# Editing a minibinder against a Tsukamurella UPF0102 protein

The target is the UPF0102 protein SAMN04489765_1900 from Tsukamurella, or possibly one domain of it.

Target sequence: MGNNETGRAGEDVVCDFLTDRGWTVLERNWRFSGGGLRGELDVIARAPDGLLAIVEVKTRTGRAFGSGFEAVTPRKVAQLRALTSRWLAETEGAFARVRIDVASVFTPPGGPVTLEYRAGVA

The site combines one face of a helix with a neighbouring strand. A 65-residue minibinder pairs its last strand with that target strand through backbone hydrogen bonds.

Starting binder sequence: METYKNSVVHKGQKYEFEIPKDESSDIEFTITAKNGSTGLVEFSAKKRTADVTMADGVVFYILLN

On the target, the helix supplies Val13, Asp16, Phe17, Asp20 and Arg21, while the strand runs from Thr114 to Arg118, preceded by Pro112 and Val113 in a loop.

All structures and binding changes here are computational predictions, not observations. Each round applies edits to the incumbent, the best binder so far.

1. What is the binding verdict on Val59Asn + Ile62Glu + Leu63Trp? In the binder's last strand, Val59 rests on target Phe17 and pairs backbones with Tyr117, Ile62 touches target Pro112, and Leu63 touches and pairs with target Val113. The verdict is unfavorable: much weaker predicted binding, so the starting design stays. No reliable bound arrangement emerges. Polar groups or extra bulk may spoil these nonpolar contacts, but no edit can be singled out.

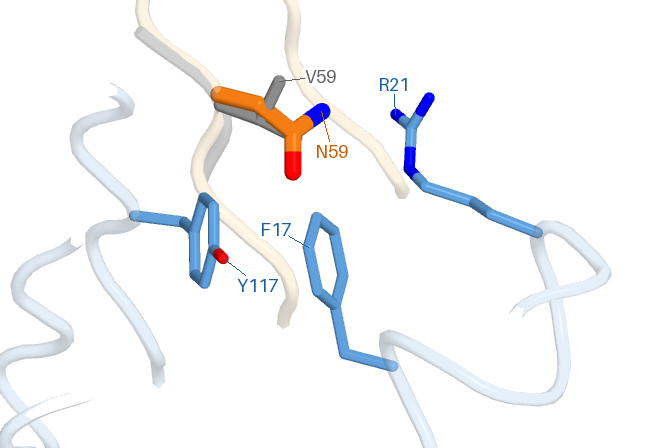
Val59Asn is overlaid on the earlier pose, with the old side chain gray, the new one orange, and target Phe17, Arg21 and Tyr117 blue. Dashes in these pictures mark polar contacts in a single prediction; a bond that most other predictions lack is treated as absent in the text.

2. Does Asn6Trp + His10Gln + Leu63Ile make this binder stickier? Asn6 and His10, in its first strand, graze target Pro112 and Arg118 respectively, and Leu63 lies against target Val113. No, it is predicted to be far less sticky, and the edits are dropped. Trp6 and Gln10 only brush the target, Ile63 adds target Val13, and binder Val9 gains a backbone hydrogen bond to target Ser67. These contacts do not explain the loss.

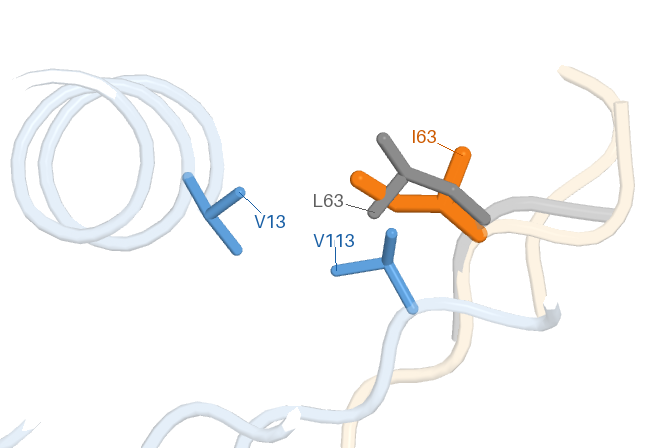
Leu63Ile is shown with target Val13 and Val113.

3. Is there any binding penalty from Phe60Asp + Tyr61Phe + Ile62Val? Phe60 lies on target Glu116 and Ile62 on target Pro112. Between them, Tyr61 touches target Val13, Phe17 and Leu115, pairs backbones with Leu115 and hydrogen-bonds to Asp20. Yes, the predicted penalty is large, and the incumbent stands. The variant cannot be placed with confidence. Repulsion between Asp60 and target Glu116 could contribute, as could losing the tyrosine hydroxyl.

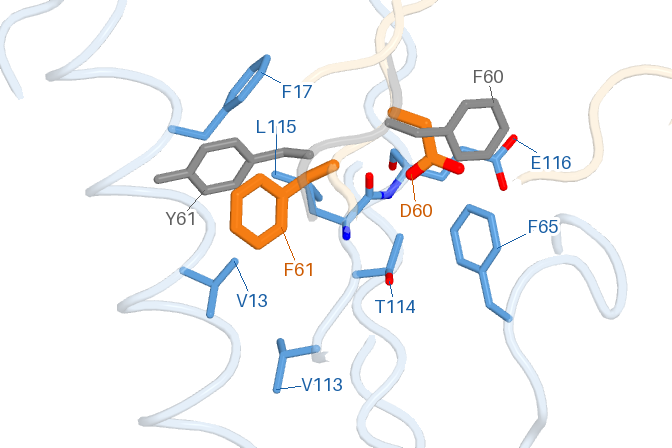
Tyr61Phe + Phe60Asp is overlaid on the earlier pose, near target Val13, Phe17, Leu115 and Glu116.

4. How does predicted affinity respond to Tyr61Phe alone, which keeps the ring lying on target Phe17 but removes the hydroxyl that reaches target Asp20? It falls sharply, so tyrosine stays. Again there is no trustworthy pose. Since only the hydroxyl differs, a polar link to Asp20 appears important at this position.

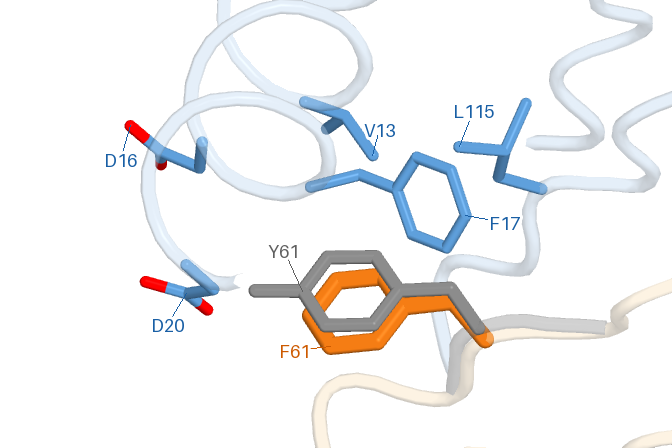
Tyr61Phe is overlaid on the earlier pose, near target Val13, Phe17, Asp20 and Leu115.

5. Does Lys47Glu + Phe60Val + Tyr61Trp reduce the binder's hold? Its loop residue Lys47 forms a salt bridge with target Asp20, which Tyr61 also engages, and Phe60 covers target Glu116. Yes, the modelled hold is greatly reduced, and the edits are discarded. The binder's placement becomes uncertain. Glu47 would set like charges together and tryptophan lacks the hydroxyl, so poorer pairing with Asp20 is a plausible cause.

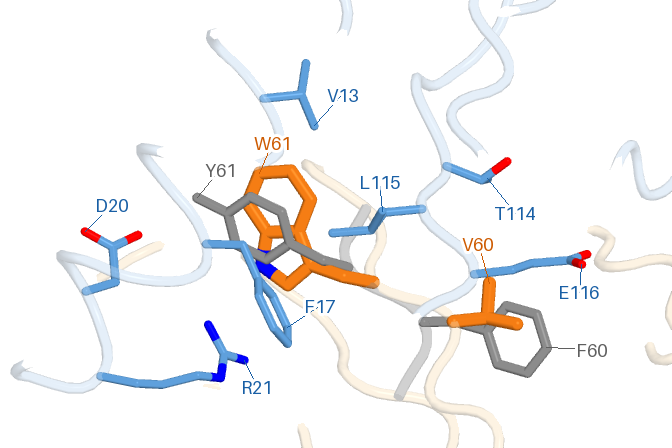
Tyr61Trp + Phe60Val is shown with target Phe17, Asp20, Leu115 and Glu116.

6. How would Glu16Pro change the interaction, given that Glu16, in the binder's second strand, has no lasting target contact? It would be expected to weaken it, so glutamate remains. Pro16 makes no steady contact either. The cost may be indirect, because proline lacks a backbone amide hydrogen and often distorts strands.

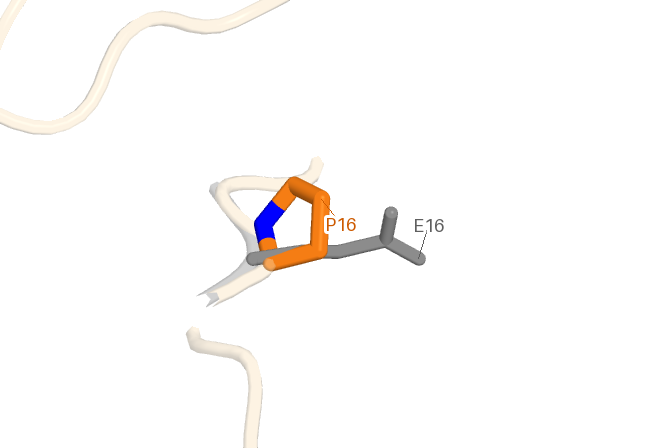
Glu16Pro is shown with no target residue close enough to draw.

7. What is the verdict on Val59Ile, where valine sits on target Phe17 and shares a backbone hydrogen bond with target Tyr117? It is favorable: stronger predicted binding, and this variant becomes the incumbent. Ile59 keeps the same partners. Isoleucine retains the branching that suits a strand, and its extra carbon may fill the space against Phe17 better.

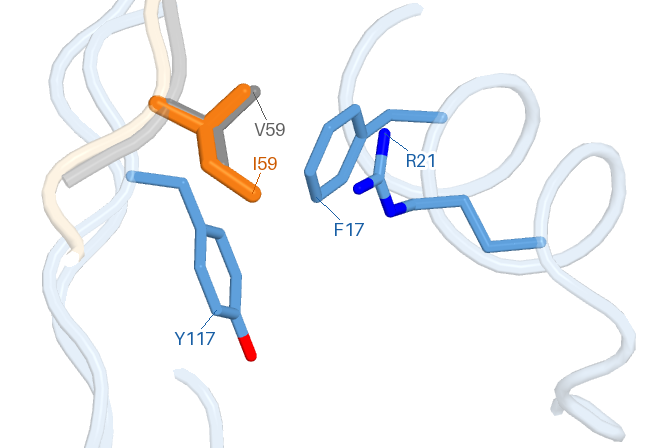
Val59Ile is shown with target Phe17, Arg21 and Tyr117.

8. Does Met54Leu + Ala55Glu + Tyr61Arg make the binder stickier? Met54 in its fifth strand and Ala55 in the following loop have no steady target contact, while Tyr61 meets target Val13, Phe17, Asp20 and Leu115. Yes, it is predicted to be stickier, and all three edits join Ile59 in the incumbent. Arg61 keeps the Phe17 and Leu115 contacts and both leans on and forms a salt bridge with Asp20. Target Val13 now touches binder Leu63 instead. Leu54 and Glu55 stay off the interface, making the salt bridge the likeliest cause, though it is not tested alone.

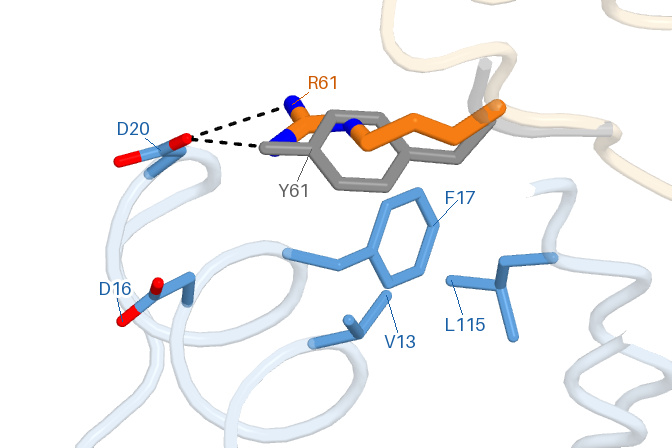
Tyr61Arg is shown with target Val13, Phe17, Asp20 and Leu115.

9. Is there any penalty from Lys47Tyr + Phe60Tyr + Arg61His? Lys47 and Arg61 form salt bridges with target Asp20, and Phe60 rests on target Glu116. Yes, a heavy penalty is computed, and the incumbent is kept. Tyr47 touches Asp20 without a charge pairing, and His61 no longer reaches it. Those losses probably outweigh Tyr60's new hydrogen bond to Glu116 and contact with target Thr114.

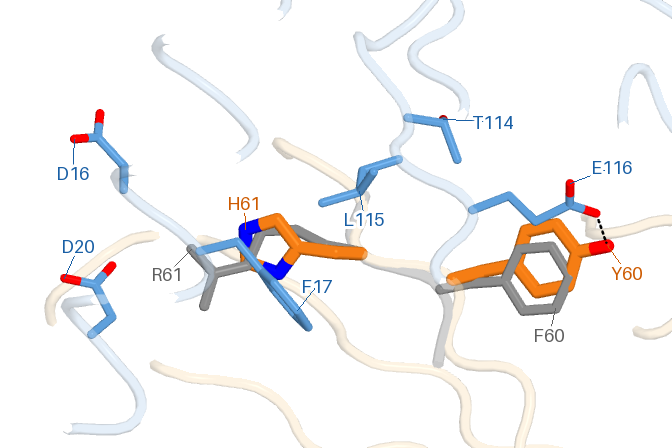
Arg61His + Phe60Tyr is shown with target Phe17, Asp20, Thr114 and Glu116.

10. What happens to predicted affinity with Arg61Val, which replaces the residue spanning target Phe17, Asp20 and Leu115? It falls steeply, so arginine stays. Val61 preserves the Phe17 and Leu115 contacts, including the backbone pairing, and binder His10 gains a hydrogen bond to target Arg118. The link to Asp20 is gone, however, again suggesting that nonpolar contact is not enough here.

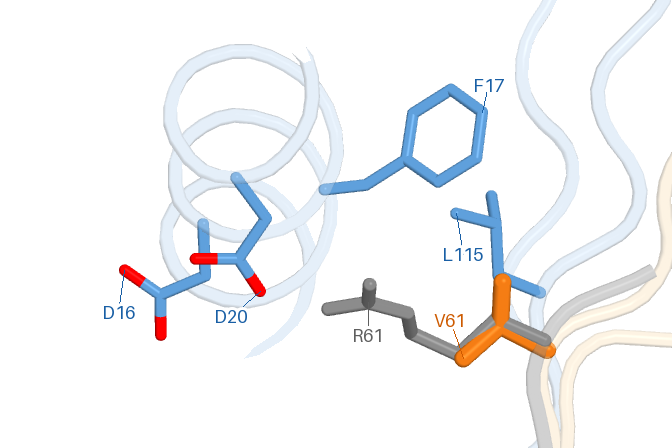
Arg61Val is shown with target Asp16, Phe17, Asp20 and Leu115.

11. Does His10Met + Phe60Ile + Ile62Met loosen the hold? His10 skims target Glu116 and Arg118, Phe60 lies on Glu116, and Ile62 meets target Pro112. Yes, the predicted hold is reduced, and none is kept. Met10 remains peripheral, Ile60 adds target Phe65, and Met62 trades Pro112 for target Thr114. Losing the ring at 60 or the Pro112 contact may matter, but the effects cannot be separated.

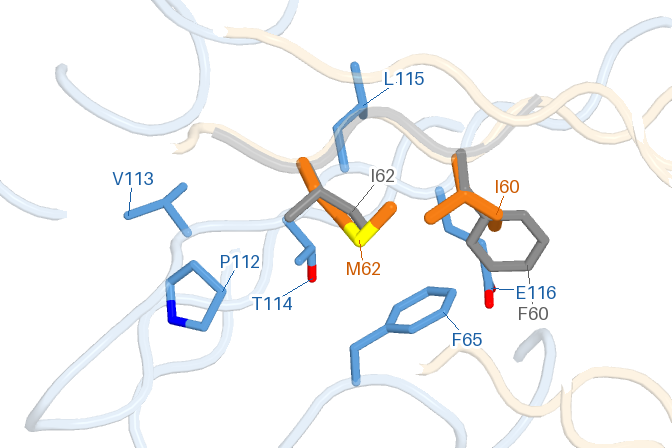
Phe60Ile + Ile62Met is shown with target Phe65, Pro112, Thr114 and Glu116.

12. How would Glu55Ala, restoring the original residue at a loop position without steady target contact, change the interaction? By prediction it would hardly change it, and the incumbent keeps Glu55. Alanine also stays clear of the target, so the gain in round 8 probably owes little to this position.

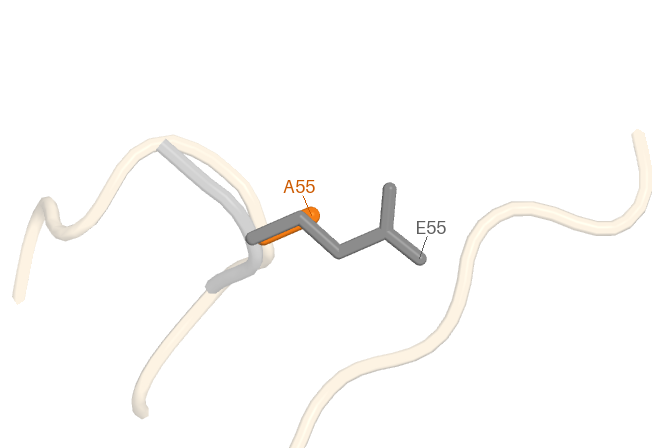
Glu55Ala is shown with no target residue near enough to include.

13. What is the verdict on Asp51Trp, where the fifth-strand aspartate forms a salt bridge with target Arg21? It is unfavorable: far weaker computed binding, so Asp51 stays. The binder adopts a different pose, with Trp51 against target Val13, Asp16, Phe17 and Asp20 and hydrogen-bonded to Asp20. Losing the charge pair and adding a bulky ring probably displace a better arrangement.

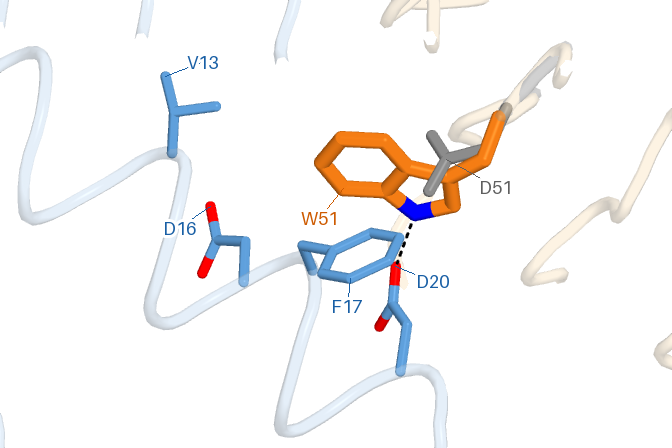
Asp51Trp is shown with the old binder overlaid on the new pose, near target Val13, Asp16, Phe17 and Asp20.

14. Does Lys47Arg + Val58Lys + Phe60Tyr make the binder stickier? Lys47 pairs with target Asp20, Val58 in the last strand touches target Glu116 and Arg118, and Phe60 shares Glu116. No, it is modelled as much less sticky, and the incumbent remains. Arg47 forms salt bridges with target Asp16 and Asp20, while Glu116 gains a salt bridge from Lys58 and a hydrogen bond from Tyr60. Binder Arg61, however, loses its close fit against Asp20. Crowding there is possible, but the contacts do not readily explain so large a drop.

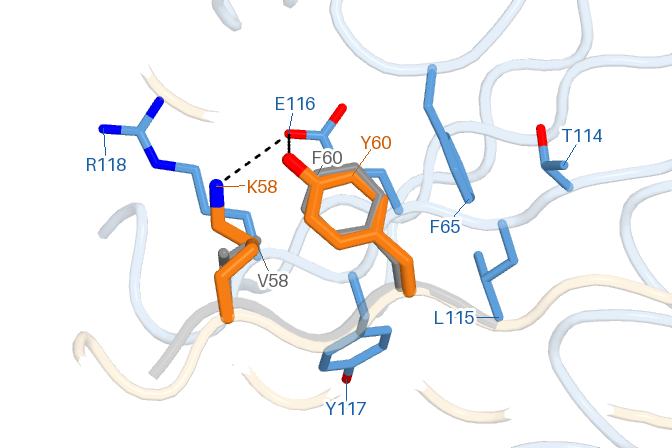
Val58Lys + Phe60Tyr is shown with target Phe65, Thr114, Glu116 and Arg118.

15. Is there any penalty from Ala50Val + Asp51Arg + Arg61Ile? Ala50, in the fifth strand, has no steady target contact, while Asp51 pairs with target Arg21 and Arg61 with target Asp20. Yes, a severe penalty is predicted, and the edits are set aside. No dependable pose results. Arg51 may repel Arg21, and Ile61 cannot form a salt bridge, so either could contribute.

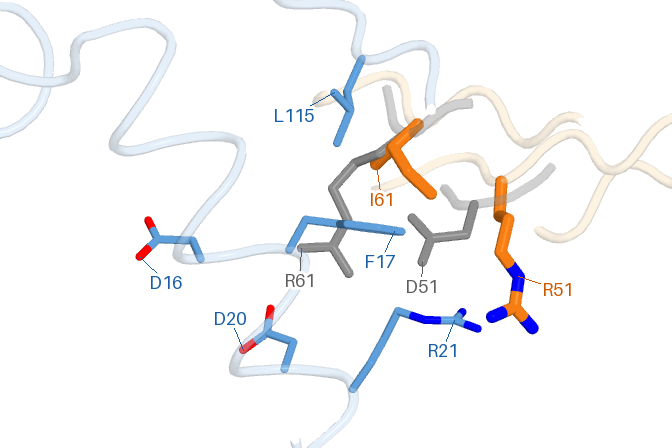
Arg61Ile + Asp51Arg is shown with target Phe17, Asp20, Arg21 and Leu115.

16. How does predicted affinity change with Leu63Ile, where leucine touches target Val13 and Val113 and pairs backbones with the latter? It holds about steady, and Leu63 stays. Ile63 makes the same contacts, so this nonpolar patch seems to accept either shape. That points toward the first-strand edits as the trouble in round 2, although the incumbent has since changed.

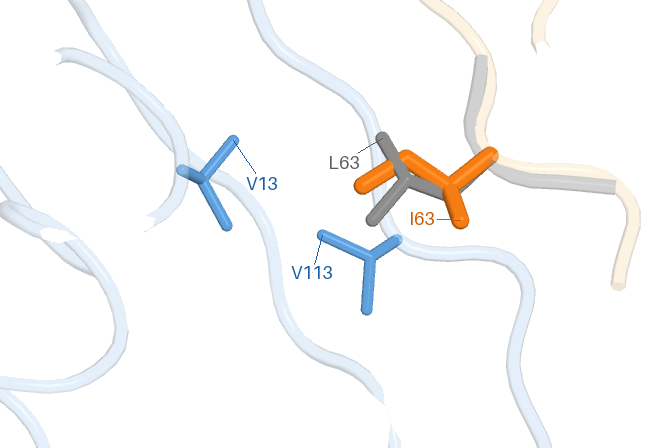
Leu63Ile is shown beside target Val13 and Val113.

The best design overall comes from round 8 and carries Met54Leu + Ala55Glu + Val59Ile + Tyr61Arg. Its predicted binding is far better than that of the starting design, and its interface is modelled with confidence.

Final binder sequence: METYKNSVVHKGQKYEFEIPKDESSDIEFTITAKNGSTGLVEFSAKKRTADVTLEDGVIFRILLN

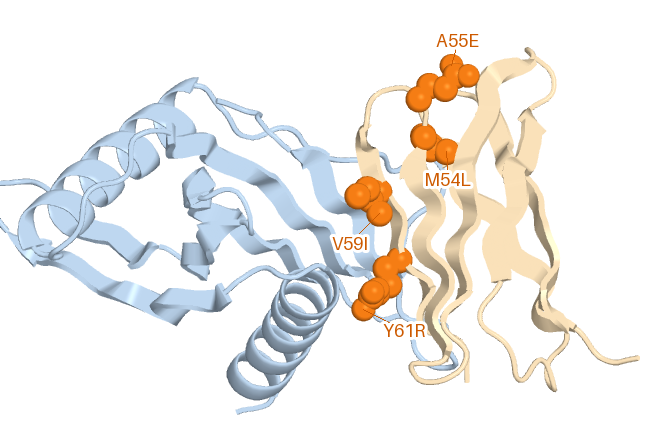
The whole final complex is shown with the target pale blue, the binder pale orange, and side chains that differ from the start as orange spheres.

The predictions favor a binder strand whose positions 59, 61 and 63 pair backbones with target Tyr117, Leu115 and Val113. Position 59 prefers isoleucine to valine against target Phe17, and position 63 takes leucine or isoleucine against target Val13 and Val113. Position 61 appears to need a long side chain that lies across Phe17 and offers a polar tip to target Asp20. Arginine serves in the best design and tyrosine also makes the link, whereas phenylalanine and valine fare badly.

Around that core, the favored design matches the target helix's charges, with binder Lys47 opposite Asp20 and binder Asp51 opposite Arg21. It also keeps Val58 on target Glu116 and Arg118, Phe60 on Glu116, and Ile62 on target Pro112, though the evidence for positions 47, 58, 60 and 62 comes only from combined edits. The predictions argue against removing or reversing the charge pairs, placing tryptophan at 51, or putting proline in the binder's second strand. Extra hydrogen bonds and salt bridges to Glu116 do not guarantee better predicted binding.